How a nanobody's contact residues suit an antibiotic biosynthesis monooxygenase, one replacement at a time

The target here is an antibiotic biosynthesis monooxygenase from Actinomycetota (possibly one domain of it), and the binder is a nanobody. Every structure and binding effect below was computed from models; none was measured. Residues are numbered sequentially along each chain, not by an antibody scheme.

Target sequence: MILEIACIEIAPENHEAFRTAITRAVDQELSASPGFIDFTLHQGIERPEAYQLHIRWETLEDHTIGFRESERFTAWREIIGGFFVAPPSLEHWSTN
Starting nanobody: EVQLVESGGGLVQAGGSLRLSCVASGITISGRPFAWYRQPPGNERDWVATIGKIFTSYADSVKGRFTVSRDNAKNTLYLQMNSLEPEDTATYYCWDSVTDIWGQGTLVTVSS

Predicted structure:
Amino acid sequence: MILEIACIEIAPENHEAFRTAITRAVDQELSASPGFIDFTLHQGIERPEAYQLHIRWETLEDHTIGFRESERFTAWREIIGGFFVAPPSLEHWSTN
Amino acid sequence: EVQLVESGGGLVQAGGSLRLSCVASGITISGRPFAWYRQPPGNERDWVATIGKIFTSYADSVKGRFTVSRDNAKNTLYLQMNSLEPEDTATYYCWDSVTDIWGQGTLVTVSS
Repeated sequence: MILEIACIEIAPENHEAFRTAITRAVDQELSASPGFIDFTLHQGIERPEAYQLHIRWETLEDHTIGFRESERFTAWREIIGGFFVAPPSLEHWSTN
Repeated sequence: EVQLVESGGGLVQAGGSLRLSCVASGITISGRPFAWYRQPPGNERDWVATIGKIFTSYADSVKGRFTVSRDNAKNTLYLQMNSLEPEDTATYYCWDSVTDIWGQGTLVTVSS
């Protein structure tokens, strides 16, 4: 099991629209990708414009190849990619 | 292969206008989210504007002066820049938020 943490920033006026869009994007695309386990959305307290997407995958390759190189990733980015005000950054983490 | 090619940059006096173009190939731009970024000399890239399927948005520093648009028939994105200020001097890039592909950039220099 691998945890993906993706960091994104959103313009202040778009927070409500983003929350609606990310819910739809998870339901329609992310959750249907092989190896997806779960998703949670976290908004920054110190930096409220920032969000972290916490996504669990069965394997690293389920994200980096299976999802990232798929038509589902294209559709995922078409739903949420317009909200970004900085290119997303991300890292993968394992559980000790 | 996705390619983005910016053009339309140049030297302009403060208060002037320019229209930047970003021609896409290898993809269809219709409904697809794209953004303009700029990199001032010696600085990091800053977000300028986004045109997406659902909405358009602008950085506070350019609101009311810059307009992003697209021409689907020409597969081209535009950034109309009005009331230019010396602080707008930067290399301007278009970015495909789906593939993370950048254009090569086009230089805008605004003289006081």

The starting design sat on a patch made of target helix residues (E13, N14, R24, R68, F73, T74, R77 to I79, G81 to F83) and the loop F84 to P88. In the binder's CDR1, P33 lay against E78 and G81. In CDR2, T50 and F55 covered G82, with F55 also reaching F83. In CDR3, W95 packed on F84, P87 and P88, V98 on T74 and R77, and D100 made salt bridges with R68 and R77. S97 gave a backbone hydrogen bond to R77 and touched G81. From the framework, Y37 packed on A86 and P87 and hydrogen-bonded to the backbone of A86, W47 met V85, W102 met P87, and K63 paired with E13. Each variant below was built on the template, meaning the best design up to that point.

The first variant was S97I, in CDR3, where S97 touched G81 and hydrogen-bonded to R77 through its own backbone. The consequence for complex formation with the target was a predicted loss, so the template stayed as it was. I97 kept both contacts and added F84, but K63 lost its salt bridge with E13 and Y37 its hydrogen bond to A86. The larger, oily side chain probably fitted at the expense of those polar contacts.

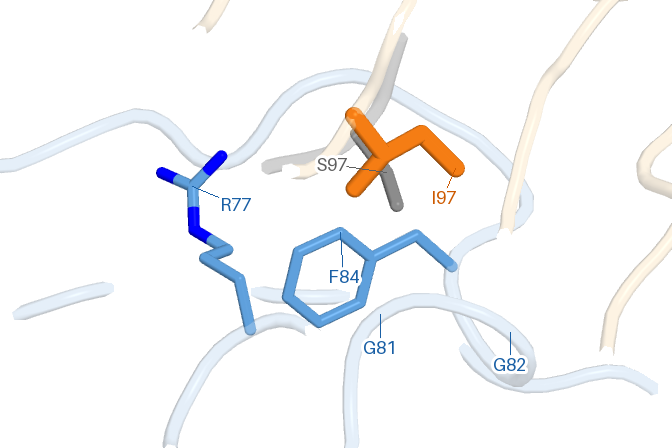
Close-up of S97I, with the old side chain in gray, the new one in orange and target residues R77, G81, G82 and F84 in blue. In every panel, a dashed line is a polar contact in that particular model; the text follows the consensus of the predictions, so the two can differ.

Next came I54E in CDR2. I54 had no steady contact with the target. In our computational screen, this replacement was predicted to strengthen binding, and E54 was carried into the template. The contacts don't explain why: E54 had no steady partner either, and the neighboring F55 lost its packing on F83.

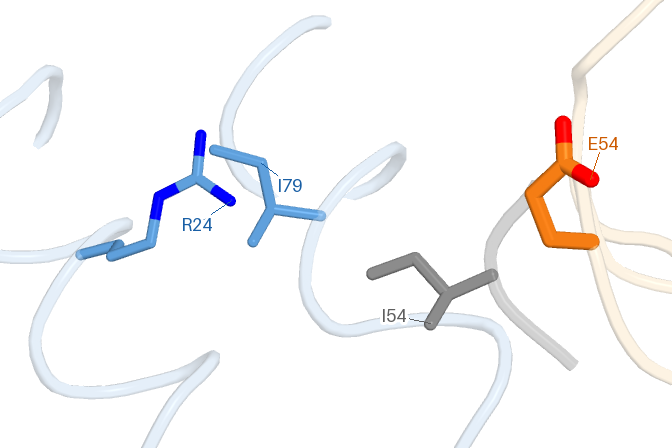
Close-up of I54E near target residues R24 and I79.

The next variant combined P33T, T99V and D100L. P33 packed on E78, G81 and G82, T99 was only marginally near R68, and D100 held its salt bridges with R68 and R77. In this binder, the trio was expected to reduce binding severely, and the template was kept. The model no longer settled on a trustworthy docked arrangement, so there are no new contacts to read. Losing the negative charge opposite two arginines is a likely contributor, but the three replacements can't be separated.

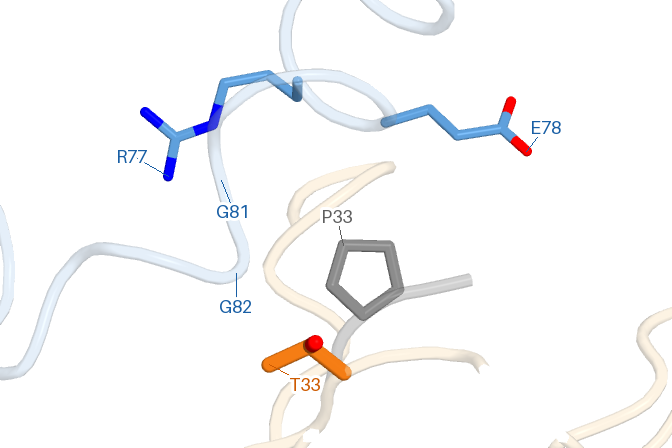
Close-up of P33T near target residues R77, E78, G81 and G82.

P33G was then paired with V98W. P33 had the same contacts as before, and V98 packed on T74 and R77. The consequence for complex formation was a large predicted loss, and the template stood. Again, no reliable placement came out. Glycine offers no side chain to cover the helix, and tryptophan is much bulkier than valine; either could be to blame.

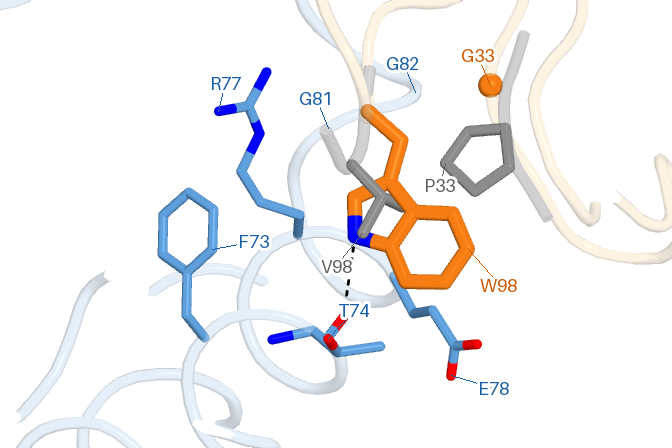
Close-up of P33G and V98W near target residues F73, T74, R77, E78, G81 and G82.

P33L with S57L put leucine at two positions. P33 lay on E78, G81 and G82, while S57, in CDR2, just grazed A11, E13 and N14. In our computational screen, the pair was predicted to weaken binding greatly, so neither was kept. The modelled complex was too uncertain to give contacts. Leucine is oily, so greasiness alone evidently didn't make up for what was replaced, though which position mattered more is unknown.

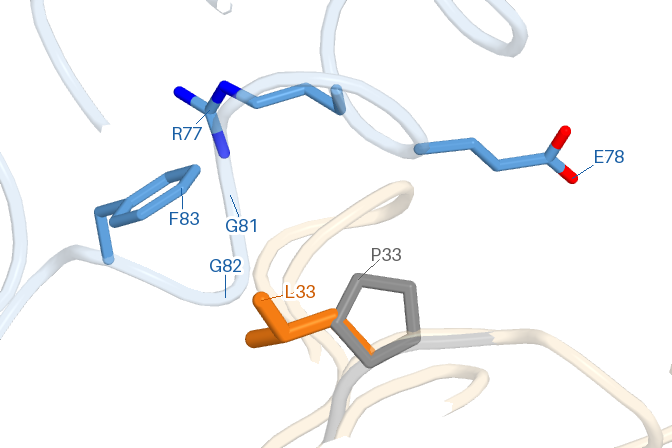
Close-up of P33L, the variant laid onto the earlier design's pose, with target residues R77, E78, G81, G82 and F83.

P33T, S57N and S97D were tried together, replacing the proline on E78, G81 and G82, the serine grazing A11, E13 and N14, and the serine on G81 with its backbone bond to R77. In this binder, the combination was expected to reduce binding, and the template was unchanged. The nanobody docked differently. D97 formed salt bridges with R68 and R77, packed on F73 and made a backbone hydrogen bond to R68; N57's side chain bonded to the backbone of G82 and F84; T33 was left with only a faint contact to R77. The new charge pairs probably came at the cost of the original fit.

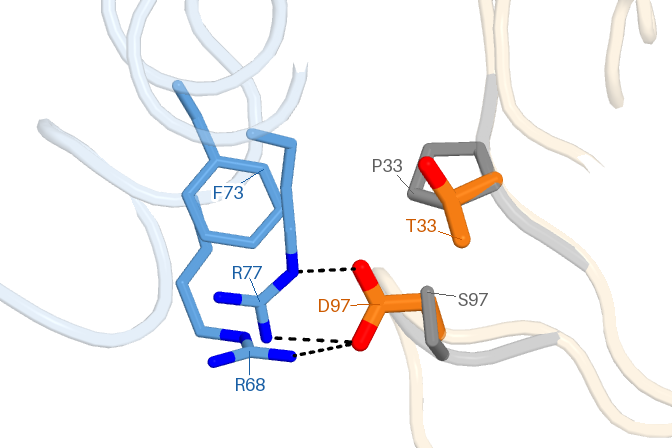
Close-up of P33T and S97D, the old binder laid onto the new pose, with target residues R68, F73 and R77.

P33D, V98N and D100I came next. The old residues covered E78, G81 and G82 (P33), packed on T74 and R77 (V98) and paired with R68 and R77 (D100). The consequence for complex formation was a large predicted loss, and the template carried on. No dependable pose emerged. The set removed a negative charge facing arginines and placed another at position 33, near the target's own negative E78, which plausibly hurt; the shares can't be divided.

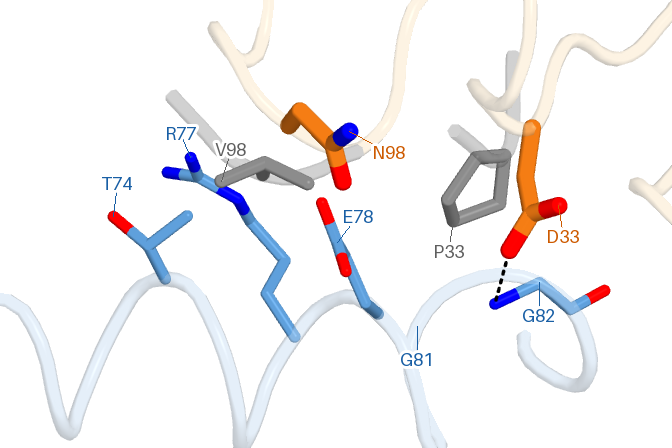
Close-up of P33D and V98N near target residues T74, R77, E78, G81 and G82.

F55Y and S97R were then combined. F55 packed on G82, and S97 touched G81 and bonded to R77 through its backbone. In our computational screen, the pair was predicted to weaken binding sharply, and the template was retained. The docking was again unresolved. A likely factor is that R97 brought a positive charge up to the target's R77, although F55Y may have contributed.

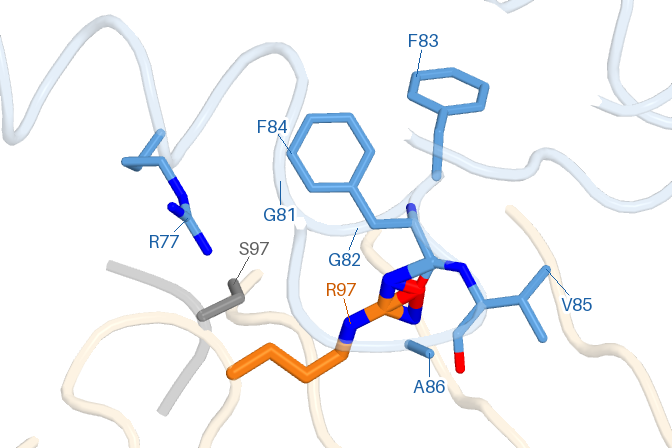
Close-up of S97R near target residues R77, G81, G82, F83, F84, V85 and A86.

S57R was made alone. S57 made only slight contact with A11, E13 and N14. In this binder, the replacement was expected to reduce binding greatly, so serine stayed. That happened despite new contacts: R57 hydrogen-bonded to N14 and to the backbone of G82, and packed on F83, while P33 lost G82. A long, charged side chain may simply be too much for this spot, whatever bonds it finds.

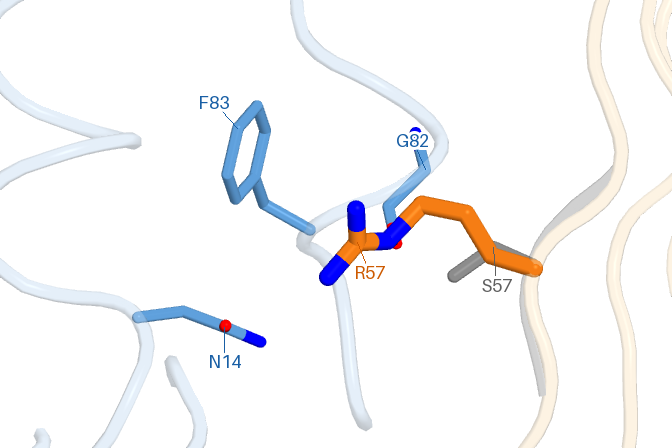
Close-up of S57R, the old binder laid onto the new pose, with target residues N14, G82 and F83.

T50S was another single replacement in CDR2, where T50 packed on G82. The consequence for complex formation was no predicted difference, and the template kept its threonine. S50 was only loosely near G82 and F84, P33 let go of G82, and F55 regained F83. Serine and threonine are both small and polar, which fits the small effect.

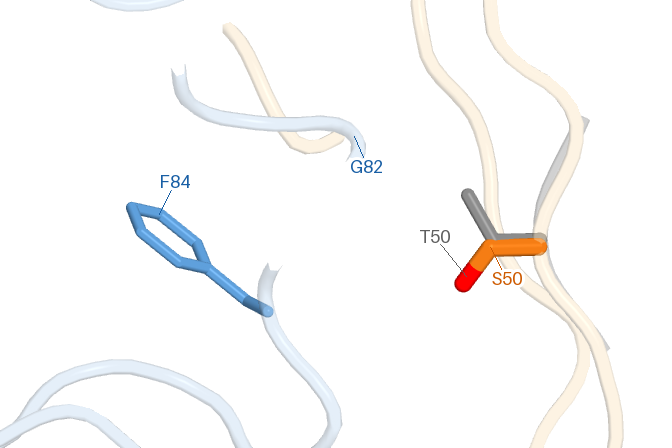
Close-up of T50S near target residues G82 and F84.

G52S came with S97A. G52 had no steady target contact; S97 touched G81 and bonded to R77 through its backbone. In our computational screen, the pair was predicted to strengthen binding, and both entered the template. A97 kept both of the old contacts, S52 came loosely near G82, F55 packed on F83 again, and P33 lost G82. Since the bond to R77 comes from the backbone, alanine could keep it, but the gain can't be assigned to either replacement.

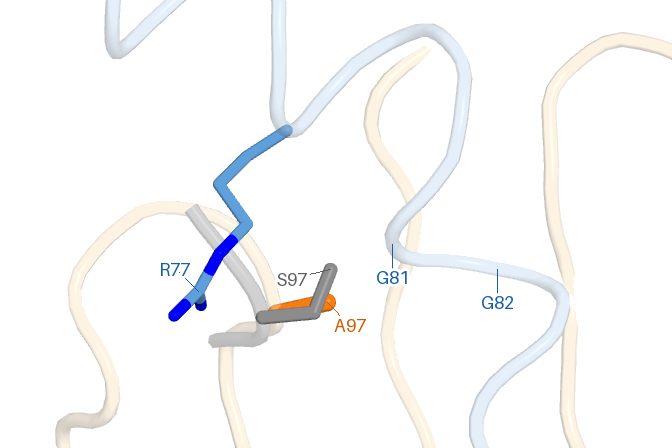
Close-up of S97A near target residues R77, G81 and G82.

F34L, F55L and D100E followed. F34, in CDR1, had no steady target contact, F55 packed on G82 and F83, and D100 paired with R68 and R77. In this binder, the three together were expected to boost binding, and all were carried forward. L55 and E100 kept their predecessors' contacts. Y37 lost its hydrogen bond to A86, but K53 now paired with E78, and E54 paired with R24 and packed on I79. Those new opposite-charge pairs are the likeliest reason, though no single replacement earns the credit.

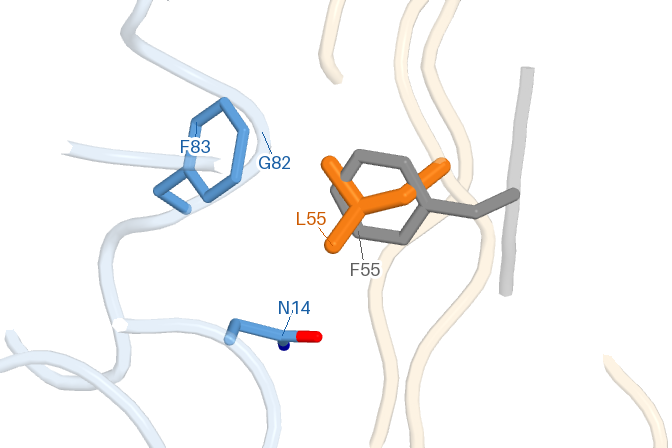
Close-up of F55L near target residues N14, G82 and F83.

S52K was joined with L55P. S52 was loosely near G82, and L55 packed on G82 and F83. The consequence for complex formation was a predicted loss, and the template was left alone. K52 packed on G82, but P55 only brushed N14, and the salt bridges from K53 to E78 and from E54 to R24 vanished, as did E54's packing on I79. Losing those charge pairs probably outweighed the new contact.

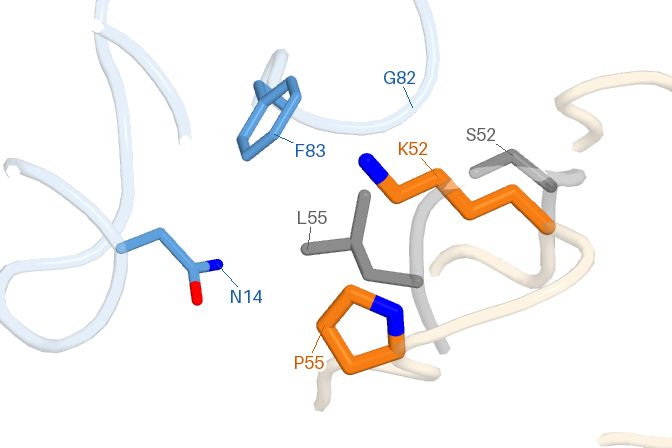
Close-up of S52K and L55P near target residues N14, G82 and F83.

I29V and S30R changed two CDR1 residues, neither with a steady target contact. In our computational screen, the pair was predicted to leave binding unchanged, and the template was not updated. V29 and R30 made no steady contact either, which is probably why little happened.

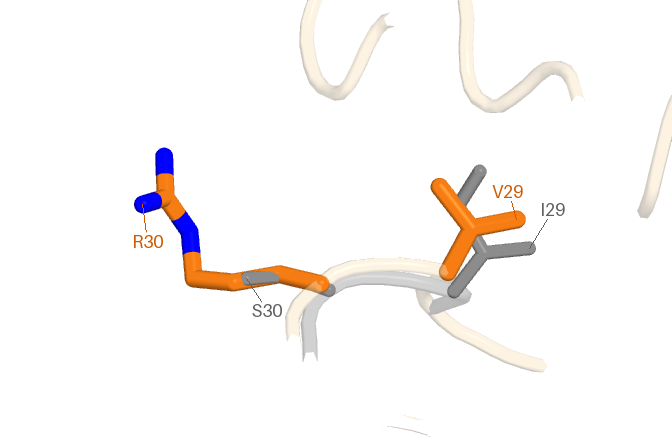
Close-up of I29V and S30R, with no target residue close enough to be drawn.

L55I was paired with S57N. L55 packed on G82 and F83, and S57 was marginally near N14 and G82. In this binder, the two were not expected to alter binding, so the template stood. I55 kept the old packing and added N14, N57 hydrogen-bonded to N14, and P33 reached R77, while A97 lost G81. Isoleucine is as oily as leucine and about the same size, which fits the result.

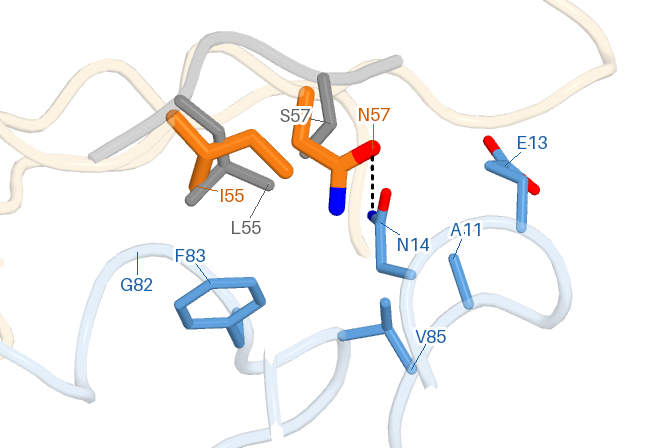
Close-up of L55I and S57N near target residues A11, E13, N14, G82, F83 and V85.

S52R went in with Y58N. S52 was loosely near G82, and Y58 was marginally near E13. The consequence for complex formation was a large predicted loss, and neither was adopted. R52 packed on G82 and F83, and Y37 gained V85 and its hydrogen bond to A86, but N58 touched nothing steadily. K53 and E54 again lost their salt bridges, and E54 its packing on I79, a likely reason for the drop.

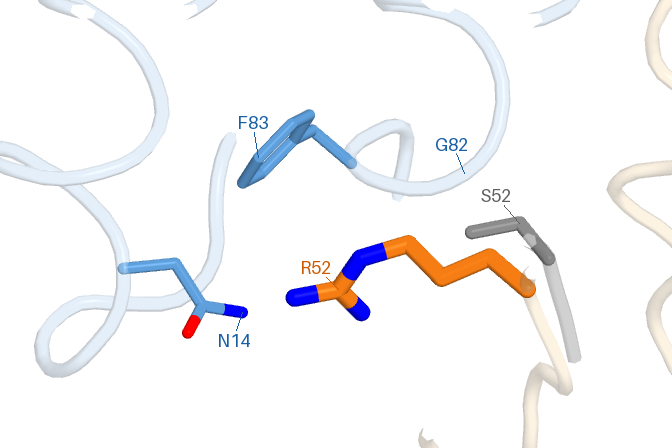
Close-up of S52R near target residues N14, G82 and F83.

P33G returned, this time with S57N. P33 packed on E78 and G81, and S57 was marginally near N14 and G82. In our computational screen, the pair was predicted to weaken binding greatly, and the template held. G33 had no steady contact, N57 only skimmed A11, E13, N14 and V85, K53 lost E78, and E54 lost F83. The bare glycine is the likelier culprit, since S57N had been tolerated alongside L55I, but that is not proof.

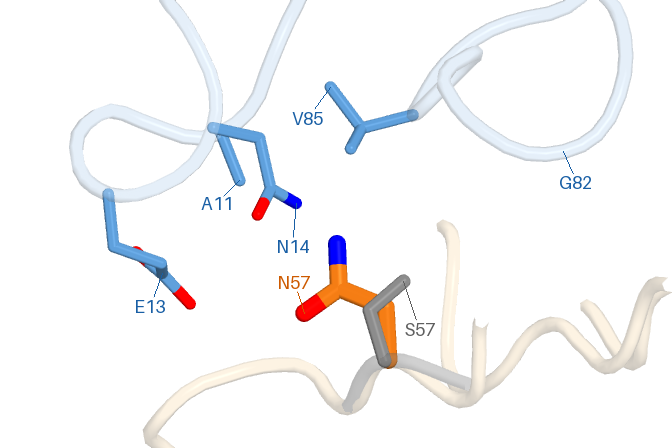
Close-up of S57N near target residues A11, E13, N14, G82 and V85.

P33L, E54N and A97D were combined. P33 lay on E78 and G81, E54 paired with R24 and packed on I79 and F83, and A97 touched G81 and bonded to R77 through its backbone. In this binder, the trio was expected to reduce binding severely, and the template was kept. No credible pose was found. Asparagine has no charge to offer R24, a plausible part of the loss, but the three can't be untangled.

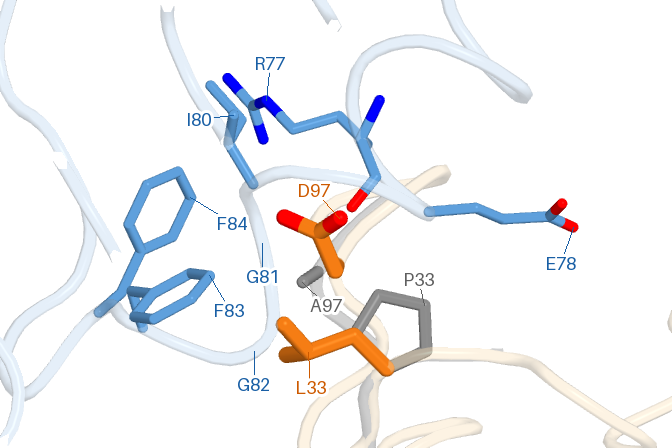
Close-up of P33L and A97D, the variant laid onto the earlier design's pose, with target residues R77, E78, I80, G81, G82, F83 and F84.

L55Y was tried with S57L. L55 packed on G82 and F83, and S57 was marginally near N14 and G82. The consequence for complex formation was a large predicted loss, and the template did not change. Y55 kept the packing and hydrogen-bonded to the backbone of I79 and G82, and L57 packed on N14 and F83. However, K53 lost its salt bridge with E78, and E54 its packing on I79 and F83. The bulkier side chains probably disturbed those neighbors.

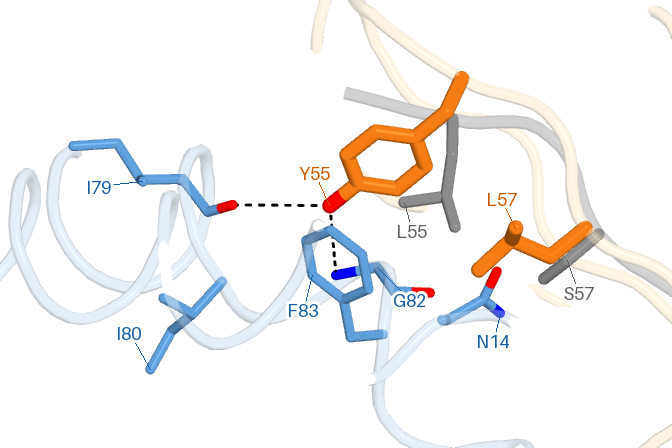
Close-up of L55Y and S57L near target residues N14, I79, I80, G82 and F83.

That left the template with F34L, F55L and D100E as the best design overall, also carrying I54E, G52S and S97A. It was predicted to bind far better than the starting nanobody, with a confidently modelled interface.

Final nanobody: EVQLVESGGGLVQAGGSLRLSCVASGITISGRPLAWYRQPPGNERDWVATISKELTSYADSVKGRFTVSRDNAKNTLYLQMNSLEPEDTATYYCWDAVTEIWGQGTLVTVSS

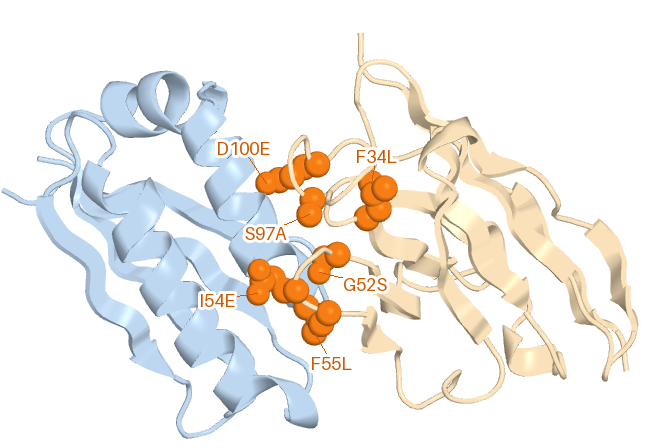
The whole final complex, with the target in pale blue, the binder in pale orange and the side chains that differ from the start as orange spheres.

So what does this target want from a binder? The predictions favor matching its charges. Binder position 100 should be acidic, facing R68 and R77: aspartate and glutamate both kept those salt bridges, while leucine and isoleucine appeared only in poorly ranked combinations. E54 suits R24, and it helped even before that salt bridge appeared in the model. K53 suits E78, and K63 suits E13, though neither lysine was ever varied. D60 sits near E13 with the same charge, an untested weak point.

Around the G81 to F83 stretch, shape seems to matter more. Keep P33: every replacement there (threonine, glycine, leucine, aspartate) ranked worse, though always alongside other changes. Position 55 favors an oily, medium-sized side chain, with leucine and isoleucine about equal; proline and tyrosine came only with losses, in combinations. Position 97 favors something small, such as alanine, because its bond to R77 comes from the backbone; isoleucine alone was worse, and aspartate and arginine appeared only in losing sets. Position 52 seems to prefer serine to lysine or arginine, and 50 accepts serine or threonine. At 57, avoid arginine; asparagine gave mixed results in company, and leucine appeared only in losing pairs.

Leave V98 on T74 and R77, since tryptophan and asparagine appeared only in failing combinations, and keep the untested aromatic residues Y37, W47, W95 and W102 over the V85 to P88 loop and F84. Above all, be wary of new contacts that cost old ones: several variants gained hydrogen bonds or packing and were still predicted to bind worse.